Substitutions in a nanobody against the flagellar protein FliT

The surface this nanobody covers on bacterial FliT is helical, with aliphatic side chains and a methionine lying among glutamines and charged residues. All structures and binding outcomes here are computed, and none comes from an assay.

Target sequence: MHSTDNFTEQLKQLSDLDHIIKSELSASDINTEEITELVDKREQLLQRLLCTIDELPQLSQTEQWQQAIKETQNVVLLMQSKTTLIGQTLYKYRHGNKSVQQYKKFL

Starting nanobody: EVQLVESGGGVVQPGGSLRLSCAASGFTIQLSLLYWYRQAAGIERELIAYIVNDENTHYVDSVKGRFTISRDNSENTMYLQMNSLRAEDTGLYYCARINFFNVFRSLLRGEPDHWGQGTLVTVSS

This is the structural model for those sequences.
Amino acid sequence: MHSTDNFTEQLKQLSDLDHIIKSELSASDINTEEITELVDKREQLLQRLLCTIDELPQLSQTEQWQQAIKETQNVVLLMQSKTTLIGQTLYKYRHGNKSVQQYKKFL
Amino acid sequence: EVQLVESGGGVVQPGGSLRLSCAASGFTIQLSLLYWYRQAAGIERELIAYIVNDENTHYVDSVKGRFTISRDNSENTMYLQMNSLRAEDTGLYYCARINFFNVFRSLLRGEPDHWGQGTLVTVSS
Repeated sequence: MHSTDNFTEQLKQLSDLDHIIKSELSASDINTEEITELVDKREQLLQRLLCTIDELPQLSQTEQWQQAIKETQNVVLLMQSKTTLIGQTLYKYRHGNKSVQQYKKFL
Repeated sequence: EVQLVESGGGVVQPGGSLRLSCAASGFTIQLSLLYWYRQAAGIERELIAYIVNDENTHYVDSVKGRFTISRDNSENTMYLQMNSLRAEDTGLYYCARINFFNVFRSLLRGEPDHWGQGTLVTVSS
């Protein structure tokens, strides 16, 4: 019922968000507005989790936190495989073509 | 304050080897996506390698098989082992990172959020 119970619940929410993000990134027609909203929610949740770790630093050593890091890494790998497409869409919307060129060097 | 400090650059003959280091402070490299870039004179910086974790590393074709990216979380340091160096590998080598806190937003932008100052590698006979 204390911050450690809340921490576990927030890690479950983070895992659920990461699962949804992975599902959206795997779609044949990626909805970049939906991805952006999910990323916004994810950053807010991480901010709360990091505040909790700041208060109880030993939580950063828990298996649940380490698993959350591994799940983040898995989403990063998927997102990078898709970033040429995502970057082109966001670049045209916001800023032009510069970010797309950097990712093309990986292809 | 987040800082990345490259070292290990120098002058080496073609076919030689160098090991670059990127010492990190103000953040934990385990919670970051880490990159090596290089810049030759008159050319834009090019990404050459990145590491997500010890099992997931990626390289551009021009360095694949010759360069190895790695990290040591206990020393908070990333490395680039460069073997079979060629004249075209000459340039300023930068490390860069994206923090896991904002990693997905930074990936959508397509640019790292922090850069080192660079270390010079010169491959010449």

Numbering runs sequentially along each chain, without an antibody scheme. In the starting model, CDR1 and CDR2 follow FliT from Ile69 to Gln80, while CDR3 also reaches the stretch around Val39 and Glu43. Each trial modifies the best design so far, called the parent sequence.

Trial 1. F104L and E111T change CDR3, where Phe104 contacts FliT Ile21, Val39, Arg42, Val75, Val76 and Met79, and Glu111 has no steady partner. The variant looks like a better binder in the prediction and becomes the parent sequence. Leu104 keeps every contact but Ile21, Thr111 stays unengaged, and binder Phe101 gains FliT Trp65. Leucine may fit this hydrophobic patch more easily, though either substitution could be responsible.

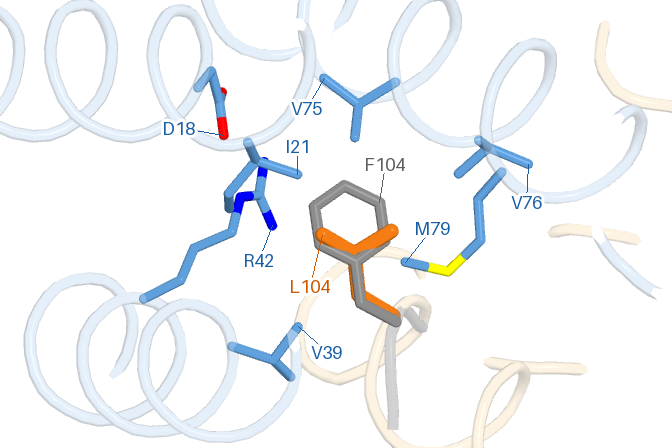
F104L among FliT Ile21, Val39, Arg42, Val75, Val76 and Met79, with the old side chain gray, the new one orange and target residues blue. Only one of the repeated predictions is pictured each time, with dashes for its possible hydrogen bonds; the discussion ignores those that don't recur across predictions.

Trial 2. N53Q lengthens a CDR2 side chain hydrogen-bonded to FliT Gln73, and L107M replaces a CDR3 leucine lying against FliT Val76, Met79 and Gln80. The predicted interface is far worse than the parent's. No reliable binding arrangement emerges, so a disturbed hydrogen bond is only one possible cause.

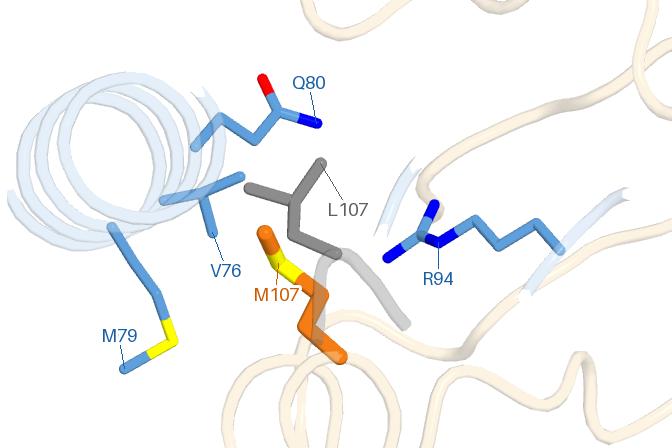
L107M beside FliT Val76, Met79, Gln80 and Arg94.

Trial 3. N53L removes the amide that bonds to FliT Gln73, while L104V shortens the side chain among FliT Val39, Arg42, Val75, Val76 and Met79. Of the two designs, the parent sequence is predicted to bind far better. The variant cannot be placed with confidence. Both replacements of binder Asn53 fare badly, suggesting that its bond matters, although neither is tested alone.

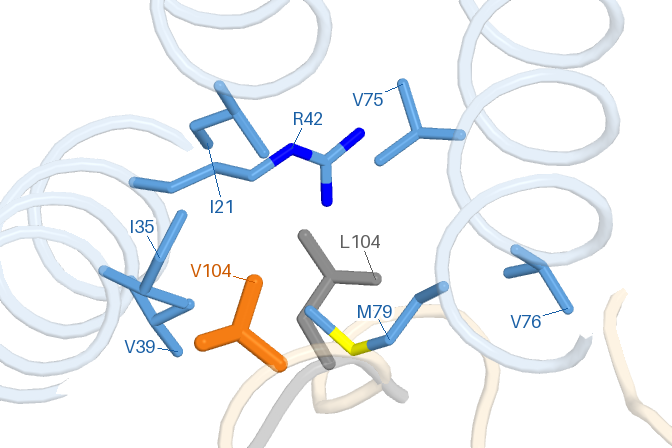
L104V laid onto the earlier pose, near FliT Val39, Arg42, Val75, Val76 and Met79.

Trial 4. L33I alters a CDR1 leucine that only grazes FliT Val76 and Gln80. The variant is modelled as a worse binder than the parent sequence. Ile33 actually rests more fully against Val76, so the contacts do not explain the loss.

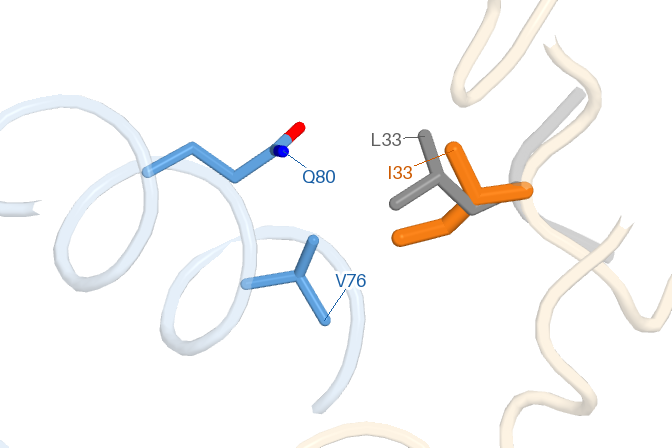
L33I beside FliT Val76 and Gln80.

Trial 5. H58K puts a flexible cation in CDR2, where His58 just brushes FliT Leu77. The computed interface is about as good as before, and the parent sequence stays. Lys58 finds no lasting partner, consistent with a peripheral position.

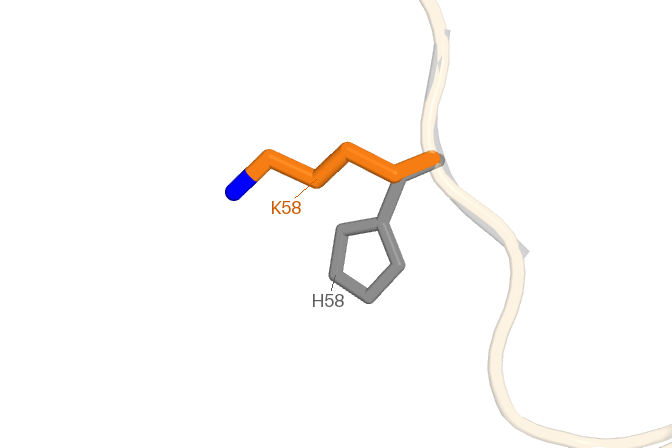
H58K with the old binder laid onto the new pose and no target residue close enough to draw.

Trial 6. N56I replaces a CDR2 asparagine resting on FliT Leu77. Between variant and parent sequence, the better predicted binder is the parent. Ile56 still meets Leu77, but binder Val52 loses FliT Val76. A bulkier hydrophobic group may disturb neighbouring packing while adding no new partner.

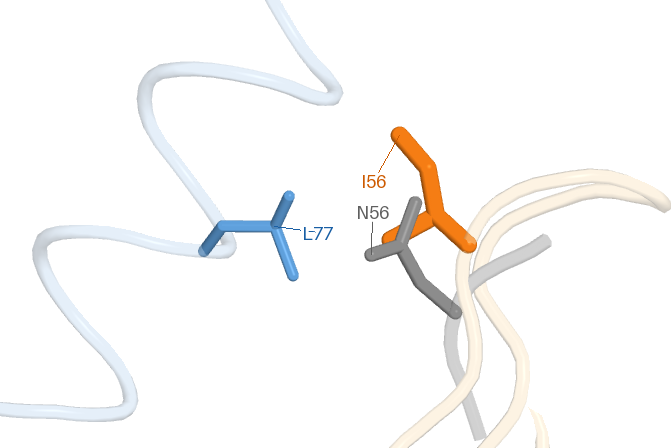
N56I beside FliT Leu77.

Trial 7. L33I and H58K now come together, replacing the residues that skim FliT Val76, Gln80 and Leu77. This variant looks like a far better binder in the model and is carried forward. Ile33 meets Val76, Lys58 stays free, and the pose shifts. Binder Gln30 gains FliT Ile69 and a backbone hydrogen bond to Gln73, and binder Leu31 reaches FliT Leu50. Binder Val52, Phe101 and Leu104 lose FliT Val76, Trp65 and Arg42, respectively. Neither substitution helps alone, so the pair probably acts by reseating CDR1.

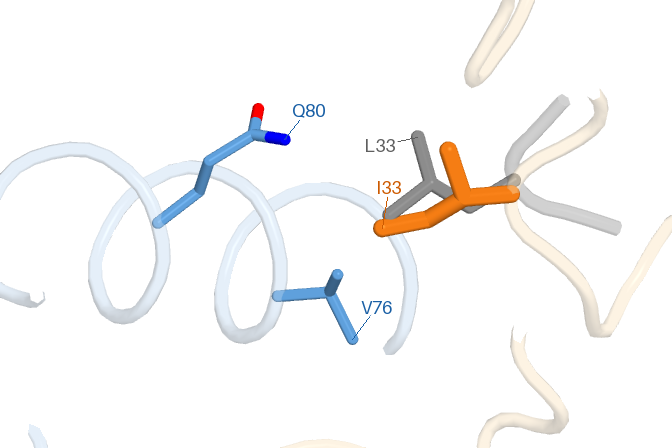
L33I with FliT Val76 and Gln80.

Trial 8. V52I enlarges a CDR2 valine touching FliT Gln73 and Leu77, and R105K replaces a CDR3 arginine salt-bridged to FliT Asp40. The interface is predicted to be far worse than the parent's. Ile52 keeps only Leu77, and Lys105 has no steady contact. Binder Phe101 gains FliT Glu43, but binder Val103 loses its backbone bond to that residue, and Leu107 and Leu108 lose FliT Gln80 and Ile86. Lysine may lack the reach of arginine, though Ile52 could also be responsible.

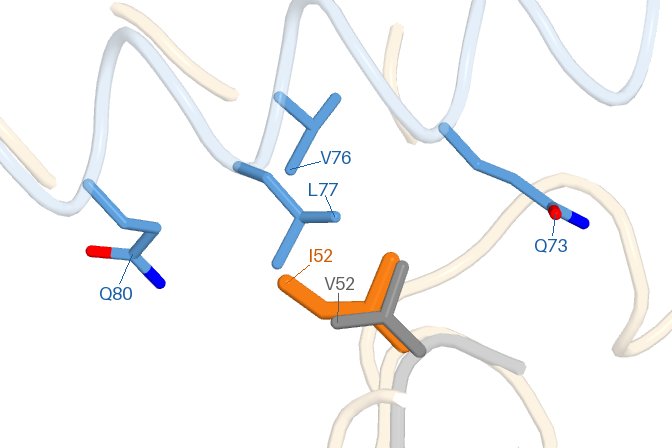
V52I near FliT Gln73, Val76, Leu77 and Gln80.

Trial 9. Q30M changes the CDR1 residue on FliT Ile69 and Gln73, and F100L removes a CDR3 ring covering FliT Thr72, Gln73 and Val76. Of the two designs, the parent sequence is by far the better predicted binder. Met30 merely grazes Gln73, and Leu100 keeps only Thr72. The pose shifts, adding contacts for binder Leu104 and Arg105 but removing some for Leu31, Phe101 and Asn102. The broad ring may help hold the loops in register, but its effect is not isolated.

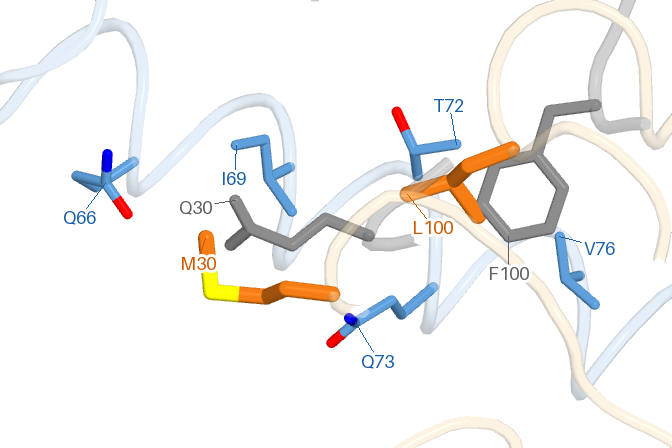
F100L and Q30M near FliT Gln66, Ile69, Thr72, Gln73 and Val76.

Trial 10. N99S shrinks a CDR3 residue that has no persistent contact with FliT. The variant looks like a better binder by computation and becomes the parent sequence. Binder Ser99 is equally unengaged, and binder Asn102 loses a backbone bond to FliT Glu43. The contacts do not account for the gain, which might reflect loop conformation.

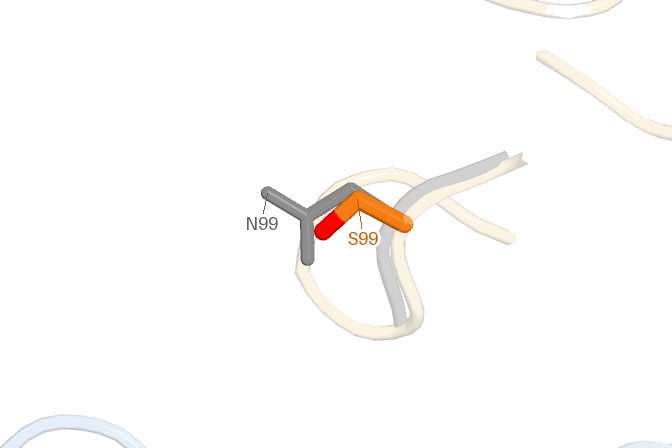
N99S, with no target residue near enough to draw.

Trial 11. F100D puts a carboxylate where the ring covers FliT Thr72, Gln73 and Val76. V103I enlarges a CDR3 valine that touches FliT Val76 and Met79 and bonds through its backbone to Glu43. The modelled interface is far worse than the parent's, with no dependable pose. Burying a charge in place of a ring would be costly, and the isoleucine may contribute too.

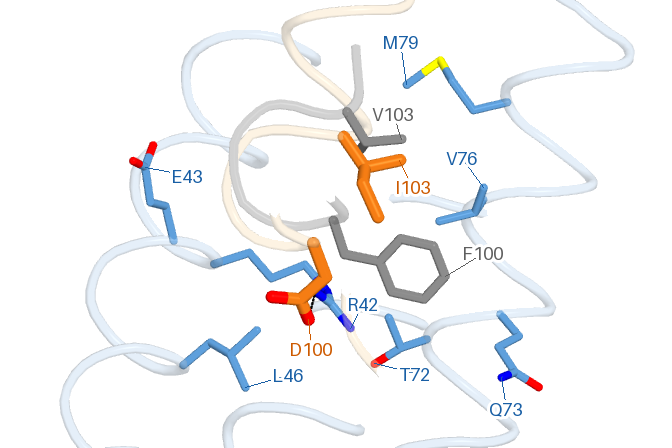
F100D and V103I near FliT Glu43, Thr72, Gln73, Val76 and Met79.

Trial 12. F100M replaces the same ring, and F101Y adds a hydroxyl to its neighbour, which lies on FliT Leu46, Gln47 and Leu50. Between the two designs, the prediction strongly favors the parent sequence. Met100 loses FliT Val76, and Tyr101 retains only Leu50. Binder Leu104 and Leu108 gain packing, but Gln30 and Val103 lose their backbone bonds to FliT. The paired phenylalanines probably suit this surface better than flexible or more polar groups.

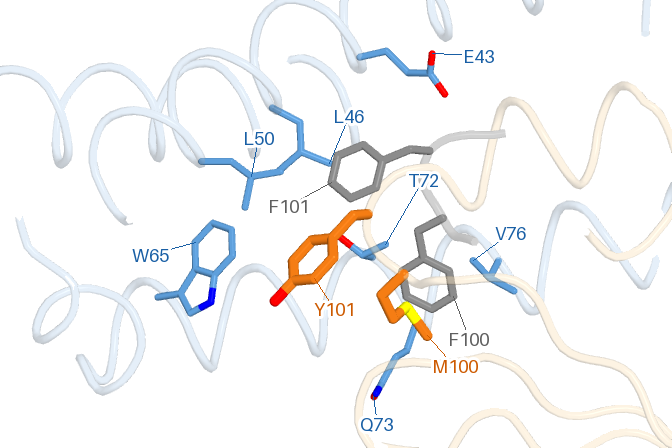
F100M and F101Y near FliT Leu46, Leu50, Trp65, Thr72, Gln73 and Val76.

Trial 13. V52T and L107S introduce hydroxyls where the valine meets FliT Gln73 and Leu77 and the leucine meets Met79 and Gln80. The variant is predicted to be a far worse binder than the parent sequence. Its placement is uncertain, and lost hydrophobic packing at either site is a plausible cause.

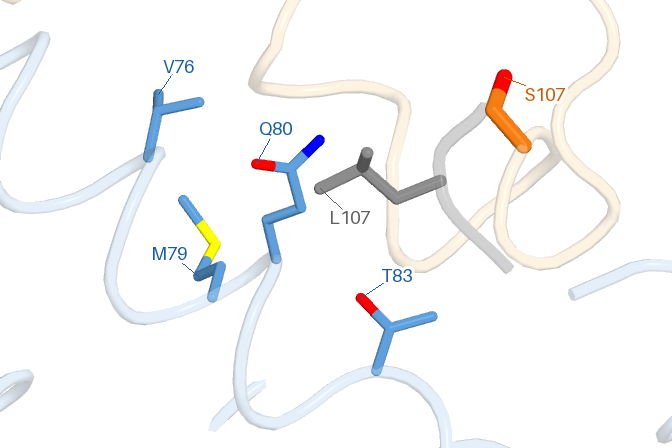
L107S laid onto the earlier pose, near FliT Val76, Met79, Gln80 and Thr83.

Trial 14. N56L changes the residue on FliT Leu77, and V103I the one on FliT Glu43, Val76 and Met79. The computed interface is far worse than the parent's. Both new residues keep the same partners, leaving the loss unexplained by contacts, though crowding is possible.

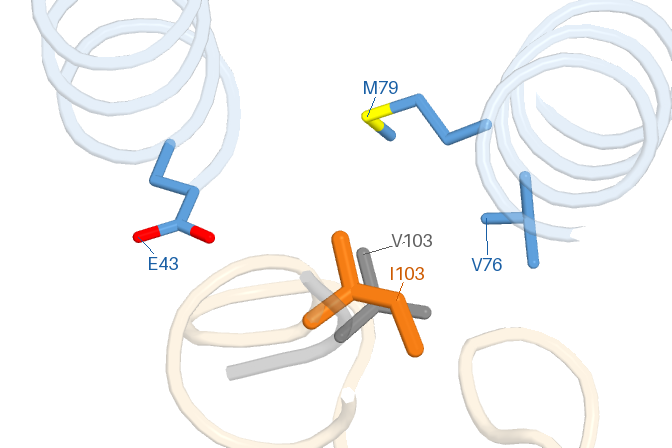
V103I beside FliT Glu43, Val76 and Met79.

Trial 15. N102H replaces a CDR3 residue that skims FliT Glu43, and T111E restores glutamate at an unengaged position. Of the two designs, the parent sequence is expected to bind far better. His102 presses against Glu43, and Glu111 brushes FliT Ser99. The pose shifts: binder Phe100 and Leu104 gain contacts, while Gln30 and Leu31 lose those acquired in trial 7. Unseating CDR1 may outweigh the gains.

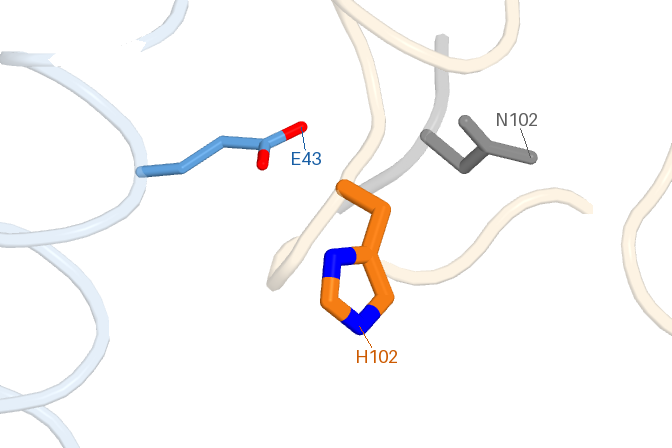
N102H beside FliT Glu43.

Trial 16. V52S shrinks the valine on FliT Gln73 and Leu77, while V103W puts an indole where valine meets FliT Val76 and Met79. In the prediction, the variant looks like a far worse binder than the parent sequence. No trustworthy pose results. Serine may leave a gap, or tryptophan may be too large.

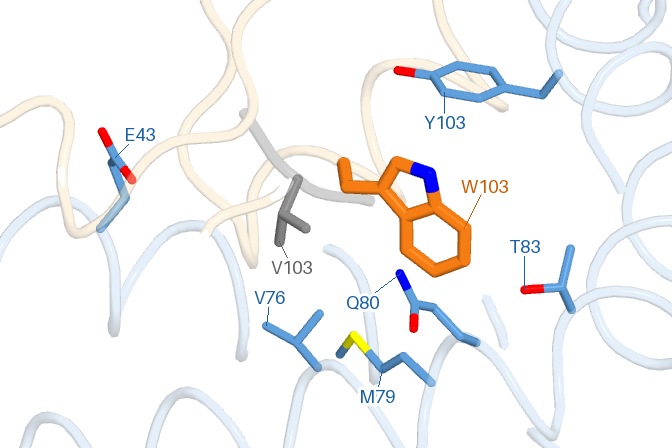
V103W near FliT Glu43, Val76, Met79, Gln80, Thr83 and Tyr103.

The best design is that of trial 10, carrying L33I, H58K, N99S, F104L and E111T. Its interface is confidently modelled, and it is predicted to bind far better than the start.

Final nanobody: EVQLVESGGGVVQPGGSLRLSCAASGFTIQLSILYWYRQAAGIERELIAYIVNDENTKYVDSVKGRFTISRDNSENTMYLQMNSLRAEDTGLYYCARISFFNVLRSLLRGTPDHWGQGTLVTVSS

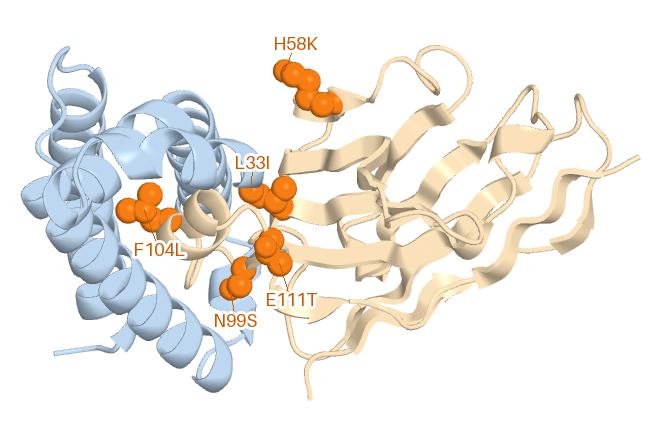
The final complex, with FliT pale blue, the nanobody pale orange and side chains that differ from the start as orange spheres.

The predictions favor closely sized hydrophobic side chains in CDR3: Phe100 over FliT Thr72, Gln73 and Val76, Phe101 on FliT Leu46, Gln47 and Leu50, and a compact Val103 whose backbone bonds to FliT Glu43. Binder Leu104, Leu107 and Leu108 extend the cover to FliT Val39, Met79, Gln80, Ile86 and Tyr103. FliT Gln73 is a polar anchor for binder Asn53 and the Gln30 backbone, while binder Val52 and Asn56 meet FliT Leu77. Binder Ile33 and Lys58 are favored as a pair, apparently for seating CDR1, and Ser99 helps without steady contact.

The models disfavor variants with larger hydrophobic groups at binder positions 56 or 103, small polar ones at 52 or 107, or replacements for Asn53, Phe100 or Phe101. Most of that evidence comes from paired substitutions, so the individual preferences remain inferences.